# Nanobody variants against the exposed strand and helices of a stress responsive A/B barrel domain

The nanobody covers a patch of the target made from one exposed β-strand, its neighbouring helices and a nearby loop. The target is a bacterial stress responsive A/B barrel domain. The strand contributes S37, V38, I39 and I40, with K42 just beyond. The helices contribute L19, K23, F26, Q27, L30 and N31, while K33 and S60 lie in loops. The patch is therefore greasy in the middle, with polar and positively charged residues around it. Both the complexes and the binding outcomes described here were computed from models, not measured at the bench.

Target sequence: MKHYIIAKFKDRDDTEKLLPEIKALFQKTLNIKGIESVIIHKSNSTRDNRYSIMIEMNLSPEGLENFDASEVHKEWKATYGDRLESKAIFDCD

Starting nanobody: QVQLQESGGGVVGPGGSLRLACAFSGRTSGLYLAAWFRQTPGEERDFVAAIWLSTGSASYGDFVEGRFTITRDNAKNTVNLQMNFLKPEDTADYYCAAEDEDDLVLRYKYWGQGTQVTVSS

The two are predicted to dock like this:
């Protein structure tokens, strides 16, 4: 299944500045049981009403449970939560 | 492109030791991360250990509890897993995996065929 984390930063410049450390953080999810791959999509738009990044995780149902309980998920929320104007979650096959 | 070959599996008694080796061949210059996973039939792969190939920095799955050590030999293009104090629960197929730099896709791209470790009384 696919798990999407769609985030909009309060500061547009944070997209480029934070991308390397966000990639390093999500690299650690590959070591979580049930996670196969992660793709980080960067928005190509300068329009103000667009999200900044979309993190696409390919994982099993067990992988999603393990991610939700993980230190990576906790760090994501703690480090970046206050920098987000908005966030959306989307799950599909 | 890159081929991985595991060796060193076998049968040991509880408390025994084994040393697994993973040999890289092909276009290996872009590899930056190598890992060991294990799998039992009907279950998903479980993370054992990873090593950053440039620095030698390593990380381990929680169940390892200091019993295993991952090391690299960049001159020989190998990564090794020293497994000590083996338990019956460590019985599995052990897979070597590696990642090269891809700007947008995070996954272990290359996998070996596996080597069986059996811990039995």
């Amino acid at each position: 299944m696919k798990h999407y984390i769609i985030a909009k930063f309060k500061d547009r410049d944070d997209t480029e500045k934070l991308l390397p450390e966000i990639k390093a953080l999500f690299q650690k999810t590959l070591n979580i049981k049930g996670i196969e791959s992660v793709i980080i999509h960067k928005s190509n738009s300068t329009r103000d009403n667009r999200y900044s990044i979309m993190i696409e995780m390919n994982l099993s149902p067990e992988g999603l449970e393990n991610f939700d309980a993980s230190e990576v998920h906790k760090e994501w929320k703690a480090t970046y939560g206050d920098r987000l104007e908005s966030k959306a979650i989307f799950d599909c096959d | 492109q890159v081929q991985l070959q595991e060796s060193g599996g076998g049968v040991v008694g509880p408390g025994g030791s084994l040393r697994l080796a993973c040999a890289f061949s092909g276009r290996t210059s872009g590899l930056y991360l190598a890992a060991w996973f294990r799998q039992t039939p009907g279950e998903e792969r479980d993370f054992v250990a990873a090593i950053w190939l440039s620095t030698g920095s390593a990380s381990y799955g929680d169940f390892v509890e200091g019993r295993f050590t991952i090391t690299r030999d960049n001159a020989k293009n190998t990564v090794n897993l020293q497994m000590n104090f083996l338990k019956p629960e460590d019985t599995a197929d052990y897979y070597c995996a590696a990642e090269d730099e891809d700007d947008l896709v995070l996954r272990y791209k290359y996998w070996g065929q596996g080597t069986q470790v059996t811990v039995s009384s």

In the starting model, the binder's CDR3 lay along the target strand. L104 and L106 paired backbone to backbone with target I40 and V38, and V105 packed on I39. Binder framework residue E43 formed a salt bridge with target K33, and E44 hydrogen-bonded to S60. This design was the first template.

1. The first variant carried two CDR3 substitutions, L to W at position 104 and V to L at position 105. In the template, L104 shared a backbone hydrogen bond with target I40, and V105 packed on I39. The pair was predicted to weaken binding severely, and the template was kept. The new side chains could not be placed reliably, so their contacts are unknown. One possible reason is that the larger side chains fitted poorly against the strand, but the two effects cannot be separated.

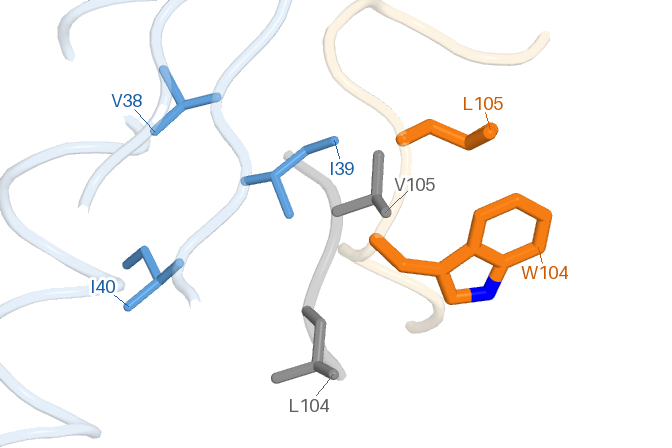
L to W at position 104 and V to L at position 105, laid onto the earlier design's pose near target V38, I39 and I40, with old side chains gray, new ones orange and target residues blue. Dashes in these pictures mark polar contacts in a single prediction; the discussion ignores those that don't recur across predictions.

2. Next came S to R at position 59 in CDR2, together with D to E at position 103 in CDR3. S59 made only slight contact with target N31, while D103 used its backbone to hydrogen-bond to K23. The variant was expected to bind worse, and the template stayed in place. Neither new residue had a trustworthy position in the model, so the contacts offer no explanation.

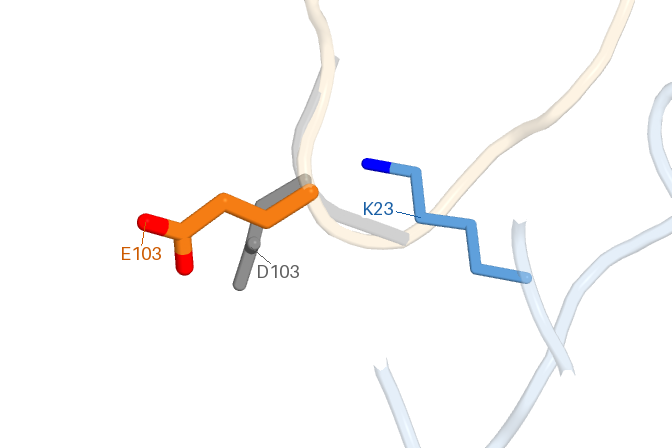
D to E at position 103, beside target K23.

3. This variant combined S to A at position 59 with L to V at position 106. S59 again lay at the edge, near target N31. L106 sat at the centre of the CDR3 contact, packing on K23, F26 and V38 and pairing through its backbone with V38. Affinity was expected to fall, so the template did not change. The modelled placement was too uncertain to read new contacts. The shorter V may have filled the greasy surface less well, although the change at position 59 could also have contributed.

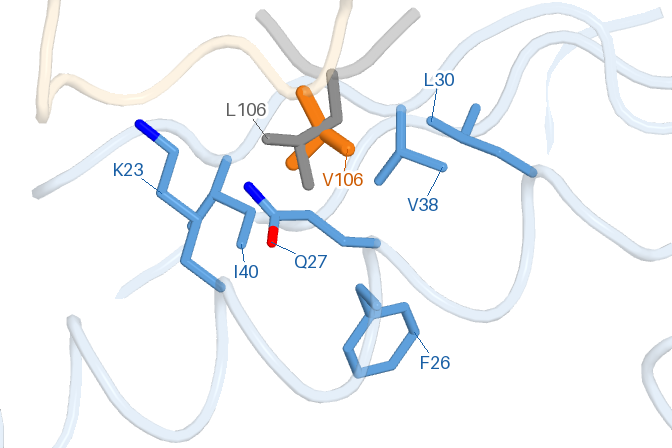
L to V at position 106, near target K23, F26, L30 and V38.

4. Here D to E at position 103 was tested alone. The template's D103 held target K23 through a backbone hydrogen bond. Predicted binding was essentially unchanged, and the template was retained. E103 kept the same bond, which fits an interaction that does not depend on the side chain. The result also suggests that the loss in variant 2 came mainly from R59.

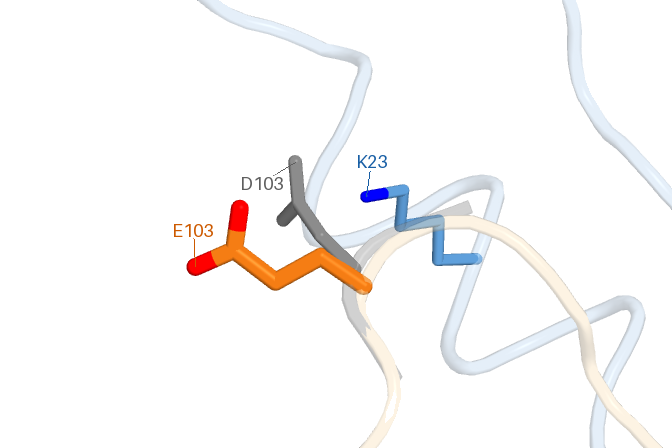
D to E at position 103, beside target K23.

5. Two CDR3 positions changed together: V to I at position 105 and Y to G at position 108. V105 packed on target I39, whereas Y108 packed on L30 and hydrogen-bonded to N31. A large loss of affinity was predicted, and the template stood. No dependable arrangement emerged for either new residue. G has no side chain with which to replace the contacts of Y108, a likely contributor, but I105 was never tested separately.

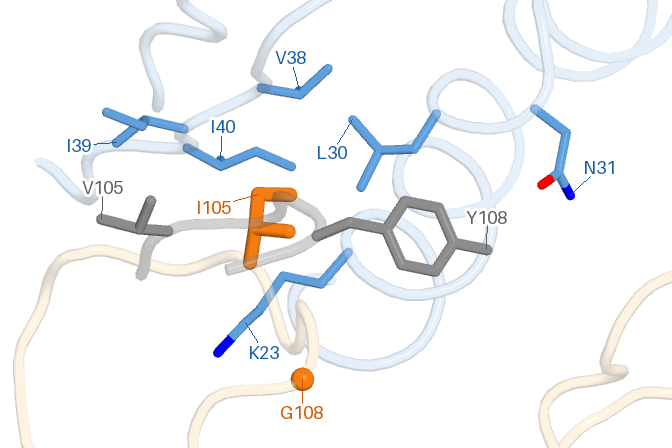
V to I at position 105 and Y to G at position 108, near target L30, N31 and I39.

6. The single substitution was E to L at position 99, near the start of CDR3. E99 had hydrogen-bonded to target Q27. The variant was predicted to bind better and became the new template. L99 only grazed target L30, and the bond to Q27 was gone, but binder L106 now packed on Q27. Removing a charge beside a largely uncharged part of the helix may have helped.

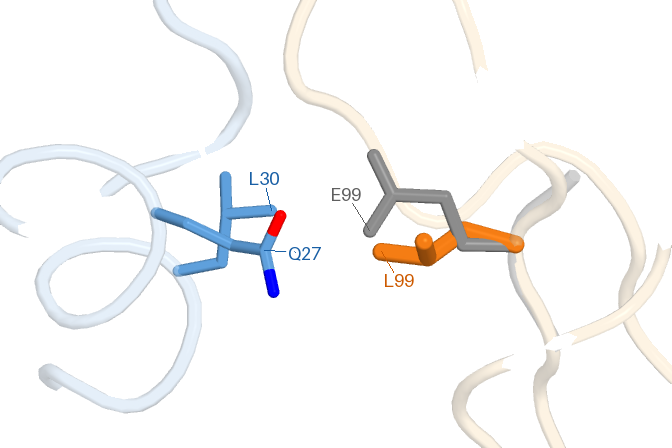
E to L at position 99, near target Q27 and L30.

7. From that template, L to Q at position 99 was paired with D to E at position 103. L99 had made only light contact with target L30, and D103 still held K23 through its backbone. Together the substitutions were expected to enhance affinity, and this design was carried forward. Q99 hydrogen-bonded to target Q27, and E103 preserved the backbone bond to K23, although binder L104 lost its packing on L19 and I40. Q can form a hydrogen bond without carrying a charge, a plausible advantage here. D to E had been neutral in the starting design, but its share of this gain was not isolated.

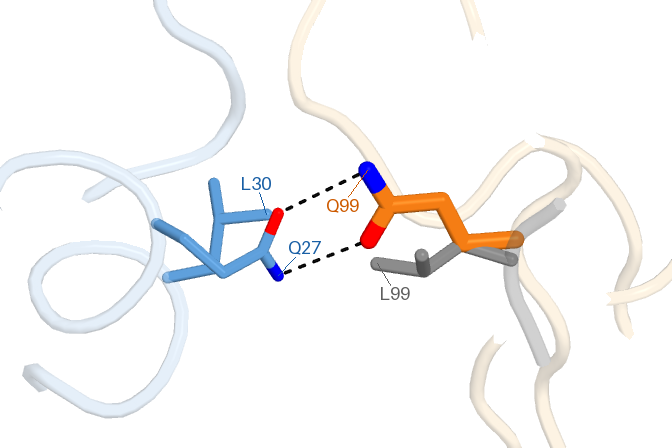
L to Q at position 99, near target Q27 and L30.

8. Attention moved to CDR2, with W to K at position 52. W52 had packed on target Q27 in the template. A gain was predicted, and K52 joined the template. The new side chain had no lasting contact with the target, so the contacts do not explain the improvement. They do suggest that the packing of W52 was dispensable.

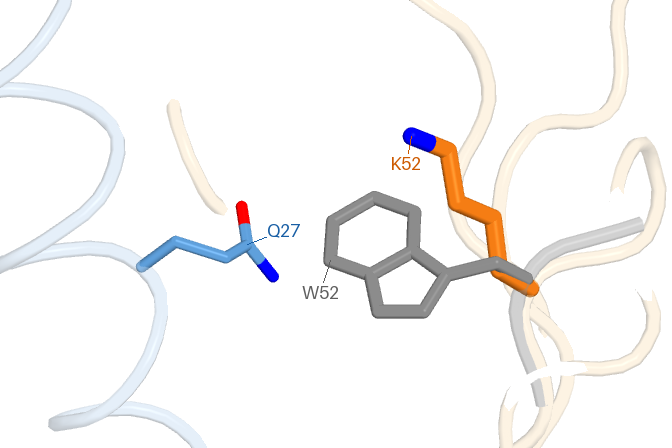
W to K at position 52, near target Q27.

9. L to F at position 106 replaced the central CDR3 leucine with an aromatic residue. L106 packed on target F26 and V38 and paired with V38 through its backbone. The substitution was predicted to reduce affinity sharply, leaving the template as it was. F106 kept the backbone pairing and touched K23, Q27, L30, V38 and I40, but no longer packed on F26. More contacts did not mean better predicted binding; the bulkier ring may simply have suited this site less well.

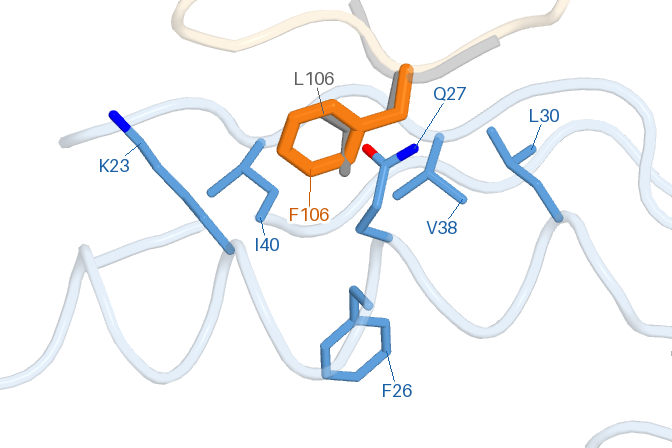
L to F at position 106, near target F26, Q27, L30, V38 and I40.

10. This time L to T at position 106 accompanied R to S at position 107. L106 packed on target F26 and V38, and R107 packed on S37. Binding was predicted to be much weaker, so neither substitution was kept. The model did not settle on a credible position for the new pair. T is smaller and more polar than L, a poor match for a greasy surface, but the loss of R107 may also have mattered.

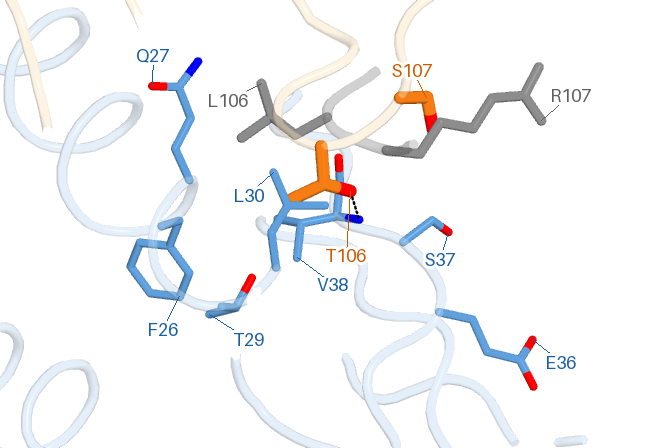
L to T at position 106 and R to S at position 107, near target F26, L30, S37 and V38.

11. E to Q at position 103 was combined with R to H at position 107. E103 held target K23 through a backbone hydrogen bond, and R107 packed on S37. The predicted loss was again large, and the template survived. H107 still packed on S37, while Q103 retained only a faint contact with K23. Removing the negative charge near a positively charged lysine may have hurt, though the pair leaves that unproven.

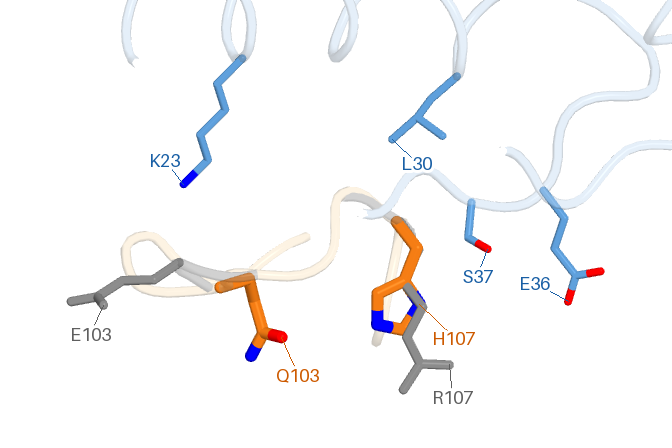
E to Q at position 103 and R to H at position 107, near target K23 and S37.

12. H was introduced twice, replacing S at position 59 and L at position 106. S59 lightly touched target N31, and L106 packed on F26 and V38 while pairing with V38. The double variant was expected to bind far worse and was not adopted. Its contacts could not be assigned with confidence. A polar ring in place of L106 probably suited the greasy centre poorly, but H59 was not tested on its own.

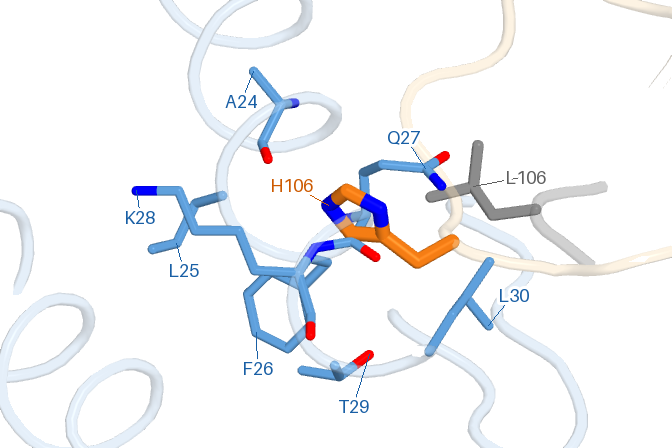
L to H at position 106, laid onto the earlier design's pose near target F26, Q27 and L30.

13. One substitution fell in CDR1, L to M at position 33, and the other late in CDR3, K to D at position 109. L33 packed on target Q27, while K109 had no stable contact with the target. The pair was predicted to strengthen binding greatly and formed the next template. M33 touched Q27 only lightly, and D109 still made no steady contact. Elsewhere, binder D46 gained packing on K33, while E103 lost its backbone bond to K23. These small changes do not account for so large a gain, nor can it be divided between the two substitutions.

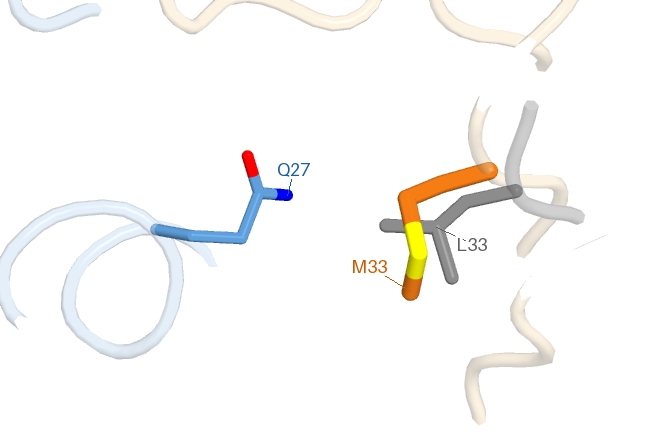
L to M at position 33, near target Q27.

14. L to G at position 104 removed a whole side chain. L104 packed on target L19, I40 and K42, and its backbone paired with I40. Predicted binding dropped severely, and the template was kept. G104 retained the backbone pairing but lost all three packing contacts, and binder D46 no longer packed on K33. The backbone bond alone was apparently not enough without the greasy side chain.

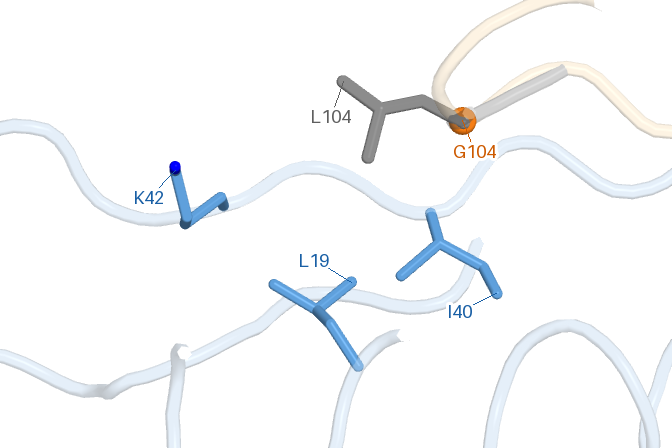
L to G at position 104, near target L19, I40 and K42.

15. At position 102, D was replaced with T. In this template, D102 hydrogen-bonded to target K23 through its backbone. The variant was predicted to bind about as well as its parent, so the template was unchanged. T102 made the same backbone bond, consistent with a position where the side chain matters little.

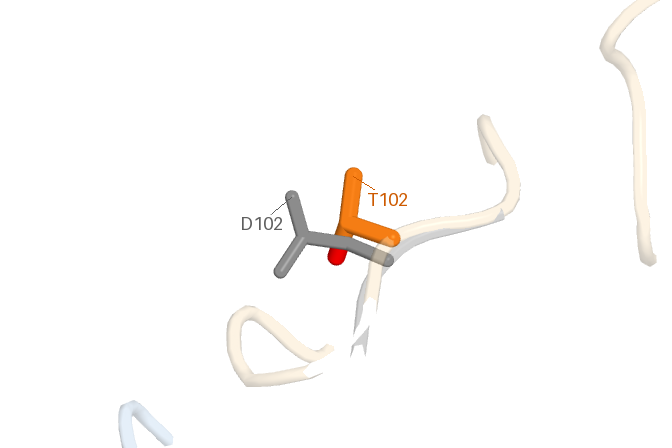
D to T at position 102, with no target residue close enough to be drawn.

16. V to S at position 105 tested the residue between the two pairing leucines. V105 packed on target I39. The substitution was expected to cut affinity drastically, and V105 remained. S105 had no reliably modelled contacts. Its small, polar side chain probably made a poor substitute for V against I39.

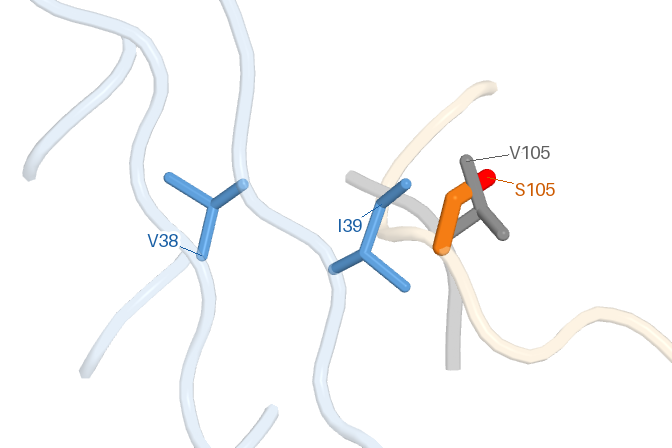
V to S at position 105, near target V38 and I39.

17. L to F at position 106 was tried again, now in the improved template. L106 packed on target K23, F26 and V38 and paired with V38. Binding was once more predicted to be far weaker, and L106 stayed. F106 kept the pairing and reached K23, L30, V38 and I40, but again gave up F26. The same result in two templates suggests that this site favours the shape of L over a larger aromatic ring.

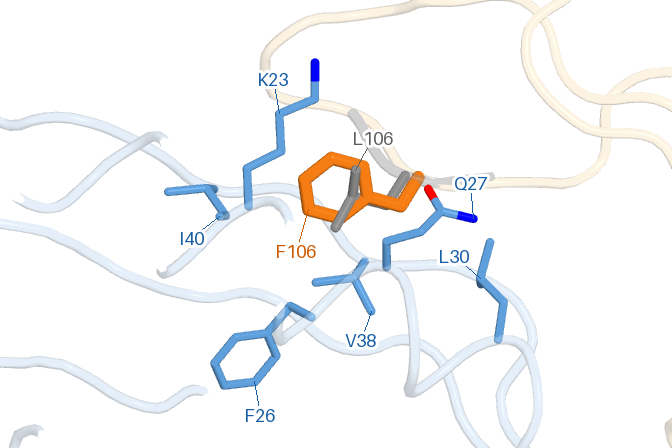
L to F at position 106, near target K23, F26, L30, V38 and I40.

The best design overall was variant 13, predicted to bind far better than the starting nanobody. It differs by M33, K52, Q99, E103 and D109.

Final nanobody: QVQLQESGGGVVGPGGSLRLACAFSGRTSGLYMAAWFRQTPGEERDFVAAIKLSTGSASYGDFVEGRFTITRDNAKNTVNLQMNFLKPEDTADYYCAAQDEDELVLRYDYWGQGTQVTVSS

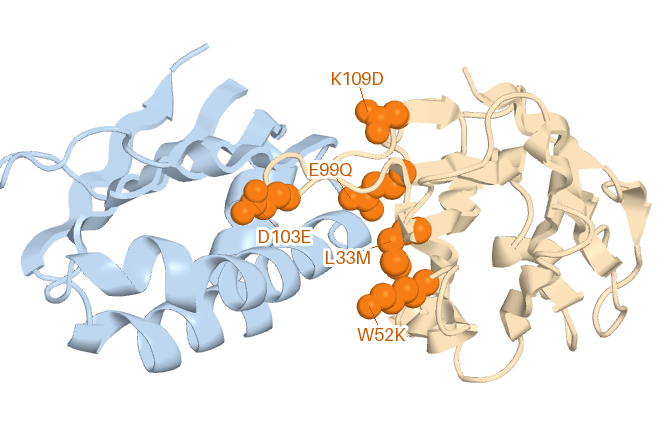
The whole final complex, with the target pale blue, the binder pale orange and the side chains that differ from the start shown as orange spheres.

The predictions favor a binder whose CDR3 lies along the target strand and presents greasy side chains of the right size. Position 104 needs a side chain such as L against target L19, I40 and K42; G was heavily penalized even with its backbone bond intact. Position 105 favors V against I39, and S is best avoided. Position 106 is the most thoroughly tested: L was preferred to F in two templates, while V, T and H also lost, though each came with a second substitution.

Around that core, the preferences are more varied. Position 99 favors an uncharged residue, with Q the best seen near target Q27. Y108 is worth keeping for its packing on L30, and R107 for its place beside S37, although neither was tested alone. Positions 102 and 103 can meet K23 through the backbone, so D to T at 102 and D to E at 103 cost little; Q at 103 remains suspect. R at position 59 also looks unfavorable.

The framework residues E43 and E44 face target K33 and S60 and were never varied, so their importance is only inferred from the model. K52, M33 and D109 accompanied predicted gains that their own contacts do not explain. They are better treated as useful leads than as general rules.